The starting design was a 94-residue minibinder modelled against pyrophosphatase PpaX from a Bacillota bacterium, which it contacted mainly through its first and third helices. All structures and outcomes described here are computed predictions that no experiment has verified.

Target sequence: MPGFYPGFADLVKKYKESGGIICVVSHSESPQIIRDYMLNCGLSPDLIFGWELEEEQRKPNPYPILEIMRRFSLENRNILVVDDSKPGLDMARSCNIEFAGAGWSHVIPEIKDYMKANSDHYFPTVDSLERFIFST

Starting binder sequence: MKKKKKDYTADELRQLANFLGPKELQEFLREEGLSDYRIVGVFYDEEEDAIVLIIKKDGEKKKVVISKDEARELLERAVREKLARQINPRYRRR

Here is the predicted structure of the unmutated complex.
Amino acid sequence: MPGFYPGFADLVKKYKESGGIICVVSHSESPQIIRDYMLNCGLSPDLIFGWELEEEQRKPNPYPILEIMRRFSLENRNILVVDDSKPGLDMARSCNIEFAGAGWSHVIPEIKDYMKANSDHYFPTVDSLERFIFST
Amino acid sequence: MKKKKKDYTADELRQLANFLGPKELQEFLREEGLSDYRIVGVFYDEEEDAIVLIIKKDGEKKKVVISKDEARELLERAVREKLARQINPRYRRR
């Protein structure tokens, strides 16, 4: 079973409990994503865009973001994209969405440096993202 | 003359397969003479010990292996791209 990074399942649960909306844009197919979230968090994401999308709808195309905004009546300022990939960064950039680099998965120095330089926020650990989301 | 670079590990190739986008991967296909194919999968393949593309044209699927040296070159291209918003904390007028 692919596992979540340490602390991520707890962060997801805490965010949902606070009334947050979680949408997943992933290279995995939607049934896999649902299973992983149920196993690790005991919940399903509010909306899922898996690998079954057409190529023209997958990252870096802004389609998932635009659909999220439409479905939940959100504006750009209401959304944070958290992703460890260049397509995710490019997706957020294309539709003027705040982007946070998920640095806990970066092991290649060139990727780490690129994402640090080009993200609006860069979180080396899941804990640092949690502190950002729940700071007061 | 020192030209040998350390090979990527499996974990690093998994990260590269996830990190690289269709811009870099389509450019690779163009250079390989496969520009009319669409990418339908990209992943680390343990048997090849390399990044593998699954590409499709008119119902025909093909497997293309990206060597470790080719993956390194693609990463170098990807990270040279400048992004206009790299230094702006997301403070917006609202």

On binder helix 1, Q15 hydrogen-bonded to the backbone of the target's S105–I108 loop, N18 bonded to target D84, and F19 lay among target S85, K86, I111, Y114 and M115. Binder E24 and E81 formed salt bridges with target K86, while helix 3 ran past target Y114 toward N118. Every mutation below is in the binder.

Provided Q15E, F19W and V40L were present, the binder's hold was predicted to tighten. Binder W19 kept the phenylalanine's neighbours, and its larger ring may have filled that mostly nonpolar site better. E15 still bonded to the target loop's backbone and now also lay against target V107, whereas L40 only grazed target W51. The pose shifted, and this variant became the running best, with no single mutation separable as the cause.

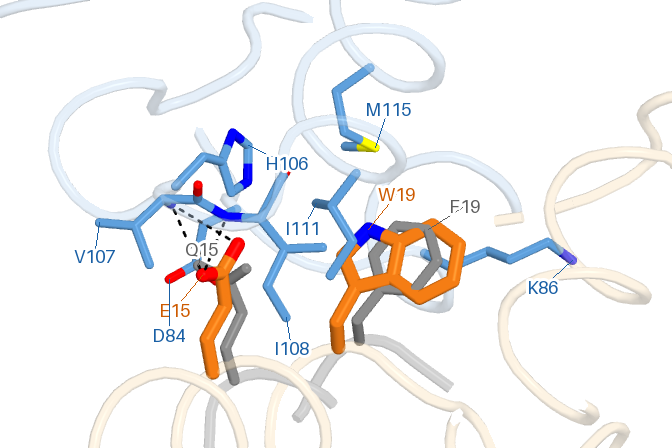
F19W and Q15E near target K86, V107, I108 and I111, with old side chains in gray, new ones in orange and target residues in blue. Throughout, dashed lines are the polar contacts of just the one model drawn; the description keeps to bonds found in a majority of the models.

In comparison to the running best, the binder carrying D11E, Q86Y and I87Q showed a predicted gain in affinity. The longer E11 reached target V107, which aspartate had not steadily touched, and binder R38 came against target E55. Positions 86 and 87 on helix 3 remained only lightly engaged. All three mutations were carried forward.

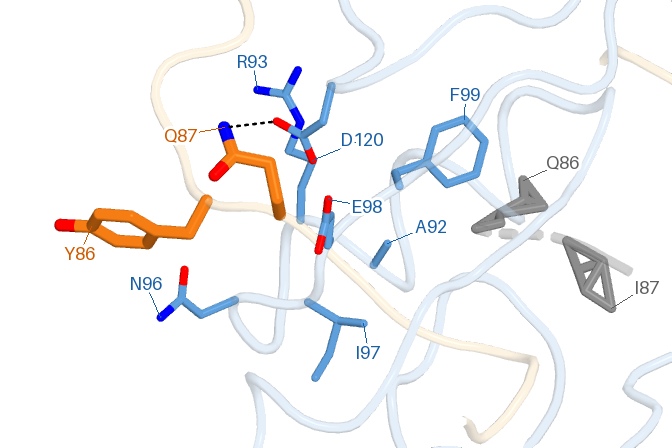
Q86Y and I87Q near target R93, N96 and F99, with the old binder laid onto the new pose.

According to the structural model, E12L, N88F and R90Y decreased binding. Binder L12 added target V107 to its contact with I108, but E11 lost V107. In the binder's tail, F88 gave up the asparagine's contact with target R93, and neither new ring found a steady partner. The variant was discarded.

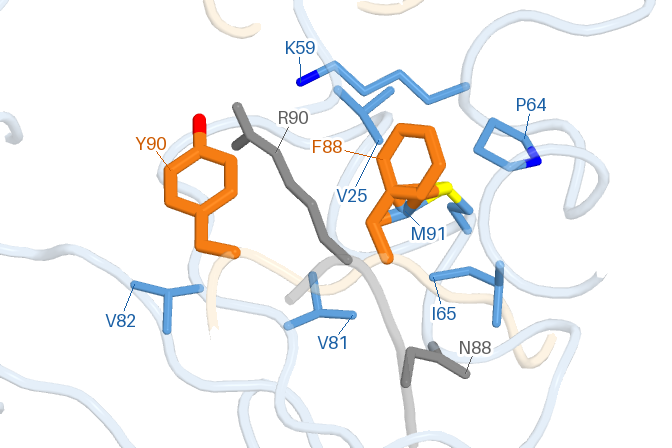
N88F and R90Y with target K59, P64 and M91, the old binder laid onto the new pose.

The combination of E24M, V79N and E81Q appeared to compromise predicted binding severely. Binder positions 24 and 81 both lost their salt bridges to target K86, leaving a hydrogen bond from Q81. The polar N79 hardly reached target Y114, where valine had packed. Losing charge pairing and nonpolar contact together plausibly explained the rejection.

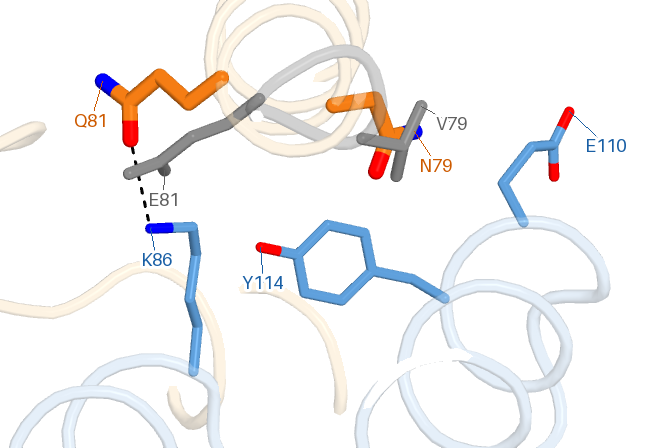
E81Q and V79N beside target K86, E110 and Y114.

The E81H, R85H and R90F variant was a worse predicted binder than the running best. Binder H81 lost the salt bridge to target K86, while positions 85 and 90 had no steady contact before or after. The pose moved, and the variant was dropped.

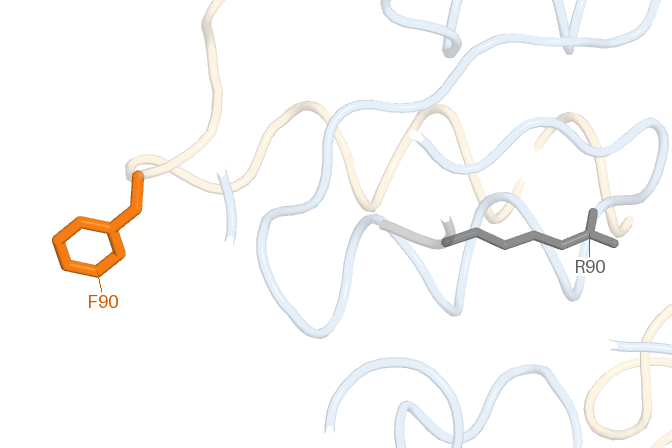
R90F, with the old binder laid onto the new pose and no target residue close enough to draw.

The W19F, R38V, L83I and Q87I variant, built from the running best, was by far the weaker binder in the model. Binder F19 touched the same residues as tryptophan, though with less surface to bury. V38 still met target E55, I83 moved from target Y114 and N118 to L89 and R93, and I87 had no steady partner. None was kept.

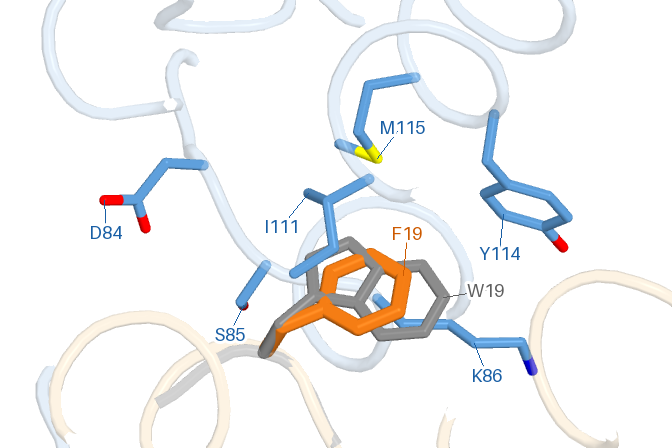
W19F among target K86, I111, Y114 and M115.

With L20F, E76M, K82G and L83N present, the binder's hold was expected to tighten. Binder N83 kept leucine's contact with target Y114 and added a hydrogen bond to N118, a natural pairing of amides. M76 newly reached target E110, while F20 and G82 only skimmed the surface. In the shifted pose, binder Y86 lay against target L89 and bonded to D90. Binder E81 lost its salt bridge, which suggests that it was dispensable here. This became the running best.

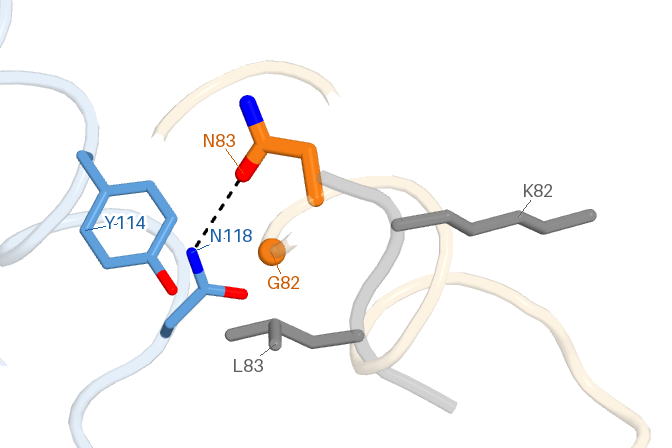
L83N and K82G near target Y114 and N118, with the old binder laid onto the new pose.

Compared with that design, the binder carrying W19F, P22Y and Y86Q showed a large predicted loss of affinity. Binder Y22 traded proline's contact with target P60 for a hydrogen bond to E55. Q86 lost the tyrosine's contacts with target L89, D90 and R93, and neighbouring Q87 lost hydrogen bonds to target A117 and N118. The ring at 19 was also smaller again. The variant was set aside.

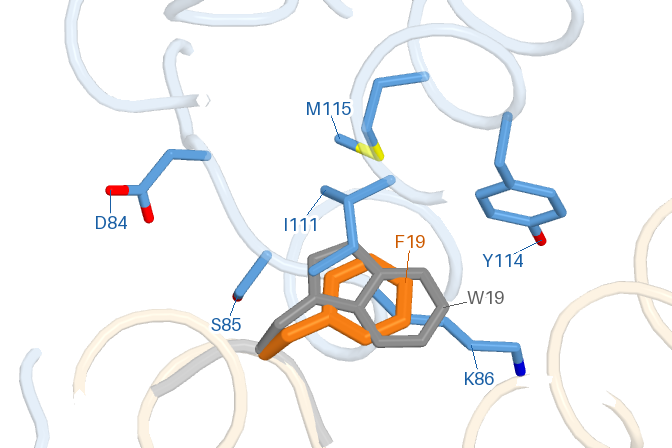
W19F beside target S85, K86, I111 and Y114.

According to the model, E12D, E15I and N83T greatly decreased binding and were not retained. Binder D12 still touched target I108, but isoleucine at 15 had no polar group to bond with the backbone of target V107 and I108. The shorter T83 lost the bond to target N118. Both main helices thus lost polar anchors, a likely cause.

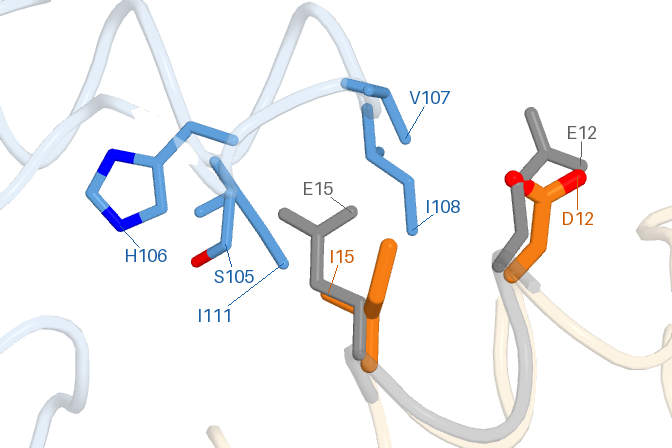
E15I and E12D at target H106, V107 and I108.

N18Y, G41V and Y86E appeared to compromise modelled binding and were rejected. Binder Y18 rested on target D84 and S85 without asparagine's hydrogen bond, and V41 merely brushed target W51. E86 made no steady contact, perhaps disfavoured by the acidic target D90, and binder Q87 again lost its bonds.

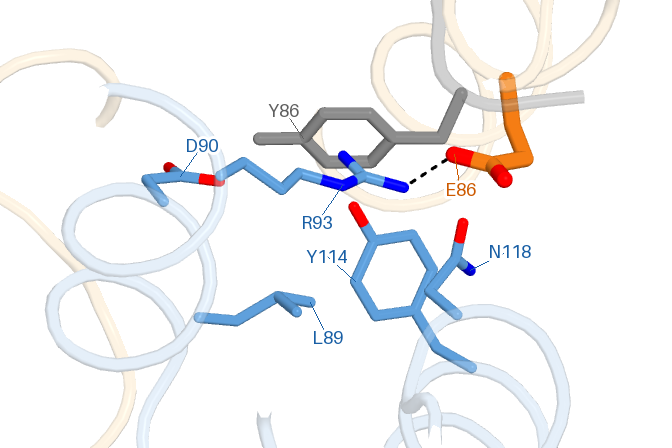
Y86E near target L89, D90 and R93.

The E11A, F20K and E24R variant was a far worse predicted binder than the running best and was dropped. The model could not place it reliably, so its contacts were unknown. It put positive charges where the binder had faced target K86 and P87, making repulsion from the lysine a possible cause.

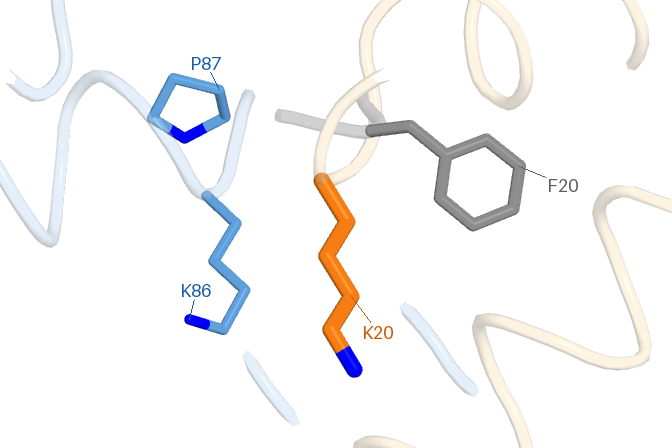
F20K near target K86 and P87.

The K3M, G21T and G82A variant was the weaker binder in the prediction and was not kept. Position 3 stayed out of contact. Binder T21 now met target K86 and P87, and A82 met target Y114, but binder V79 and N83 lost their packing on that tyrosine. Side chains replacing the glycines may have displaced better contacts.

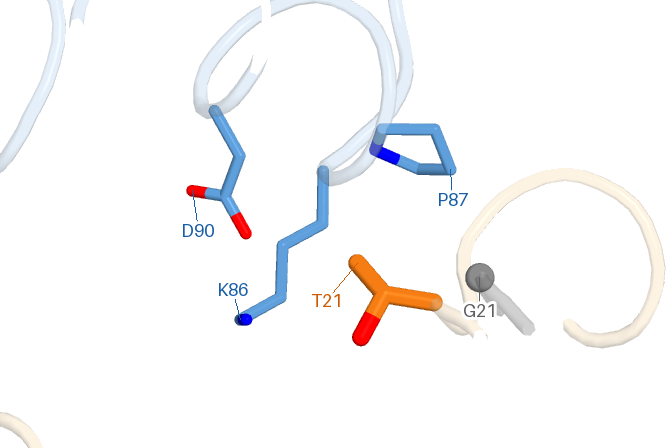
G21T beside target K86, P87 and D90.

With G21A, P22T and G41K present, the hold was predicted to loosen. Binder A21 also reached target K86 and P87, T22 lost proline's contact with target P60, and K41 scarcely met target W51. Glycine and proline may have shaped the turn into helix 2, although the contacts did not establish this. The running best stood.

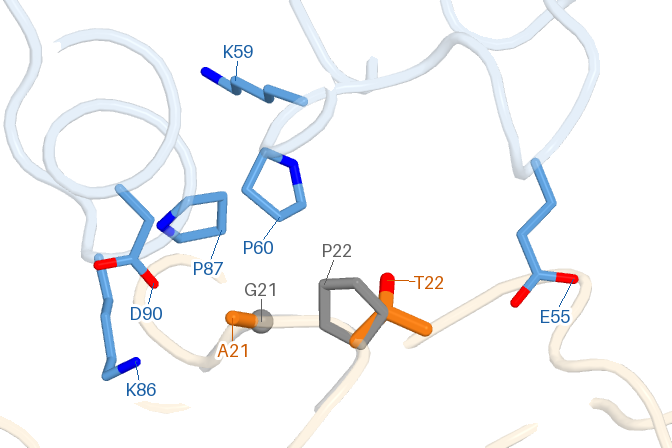
G21A and P22T near target E55, P60, K86 and P87.

Relative to the running best, the binder carrying N18G, W19F and Y86I showed a steep predicted loss of affinity and was discarded. Binder G18 had no side chain to bond to target D84, and F19 offered a smaller ring to the same neighbours. I86 only grazed target R93, and the bonds from binder Q87 disappeared.

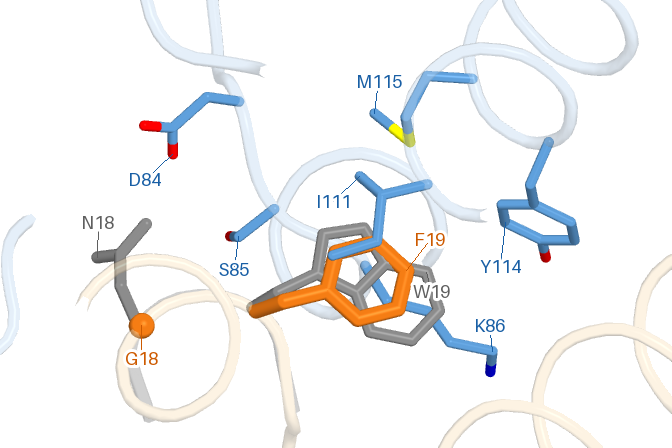
W19F and N18G near target D84, S85, K86 and Y114.

In the model, E12F, E15D, R38K and A78I sharply decreased binding. Binder F12 still met target I108. D15 kept the backbone bonds but, being shorter, lost target H106 and I111. K38 moved its salt bridge from target E55 to E56. The bulkier I78 reached target Y114, possibly crowding helix 3, since binder V79 lost that contact and N83 lost its hydrogen bond. None was carried forward.

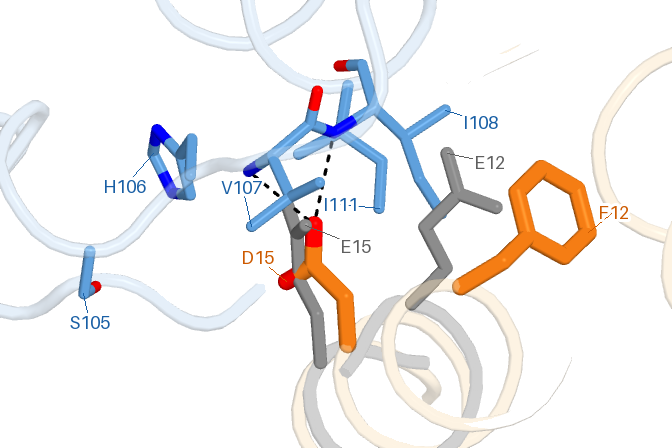
E15D and E12F at target H106, V107, I108 and I111.

N18G, E24H and R94Y appeared to compromise predicted binding and were also left behind. Binder G18 again forfeited the bond to target D84, and H24 touched target K86 without a salt bridge. Position 94 had no steady contact either way, so the lost polar interactions were the likelier explanation.

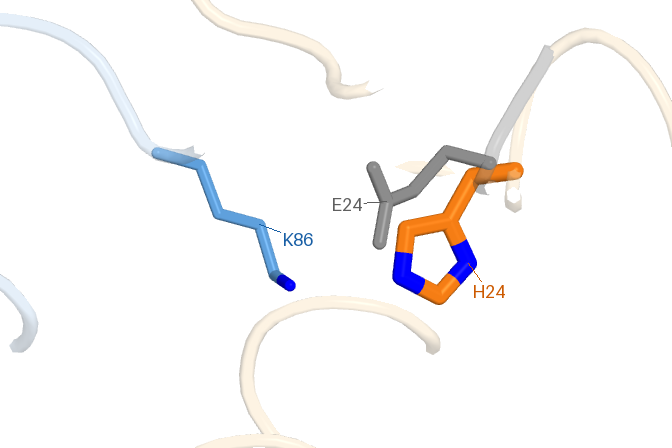
E24H beside target K86.

The E15Q, W19F, N83A and Y86Q variant was a much worse binder in the model and was rejected. Binder Q15 and F19 regained their starting contacts, but A83 could not bond to target N118, and Q86 had no steady partner. Every return to F19 had accompanied a large predicted loss, though always alongside other mutations.

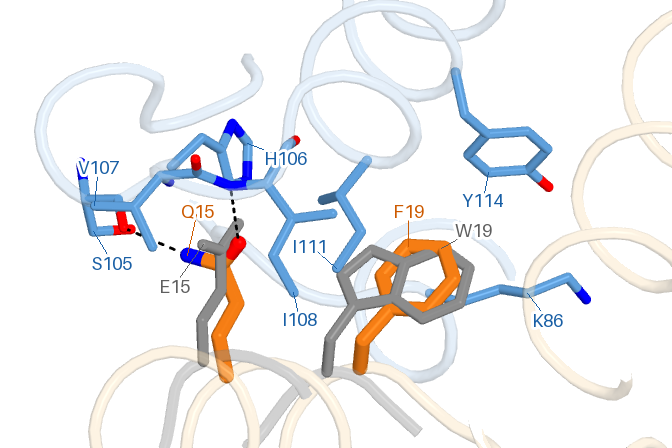
W19F and E15Q near target K86, V107, I108 and Y114.

The A78Y, N83Q, Y86R and R94Y variant was predicted to be weaker than the running best. Binder Y78 only brushed target K86, where alanine had packed, and Y94 found no partner. Q83 and R86 lost steady contact, and Q87 lost its hydrogen bonds, suggesting that this end of helix 3 had disengaged. The variant was dropped.

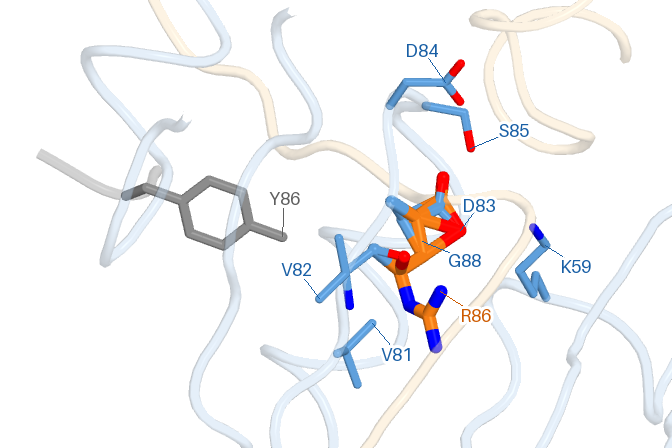
Y86R with target D83, D84 and S85, the old binder laid onto the new pose.

The best design overall therefore carried D11E, Q15E, F19W, L20F, V40L, E76M, K82G, L83N, Q86Y and I87Q. It was predicted to bind far better than the start, with a confidently modelled interface.

Final binder sequence: MKKKKKDYTAEELRELANWFGPKELQEFLREEGLSDYRILGVFYDEEEDAIVLIIKKDGEKKKVVISKDEARELLMRAVREGNARYQNPRYRRR

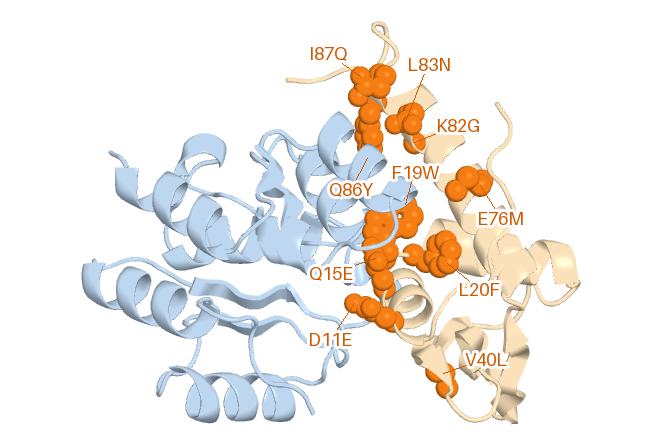
The final complex, with the target in pale blue, the binder in pale orange and side chains that differ from the start as orange spheres.

For this target, the predictions favoured binder helix 1 carrying tryptophan at 19 against target I111, Y114 and M115, glutamate at 15 to bond with and lie along the V107–I108 loop, and asparagine at 18 for target D84. They favoured an acidic residue at binder position 24 opposite target K86. On helix 3, they favoured small residues at 78 and 82, valine at 79 against target Y114, asparagine at 83 and glutamine at 87 for target N118, and tyrosine at 86, whose ring covered target L89 and R93 and whose hydroxyl could bond to D90.

The predictions disfavoured smaller side chains at binder positions 15, 19 and 86, positive charge facing target K86, replacement of binder G21 or P22, and aromatic residues added to the tail. Because mutations always came in groups, each of these preferences remains an inference.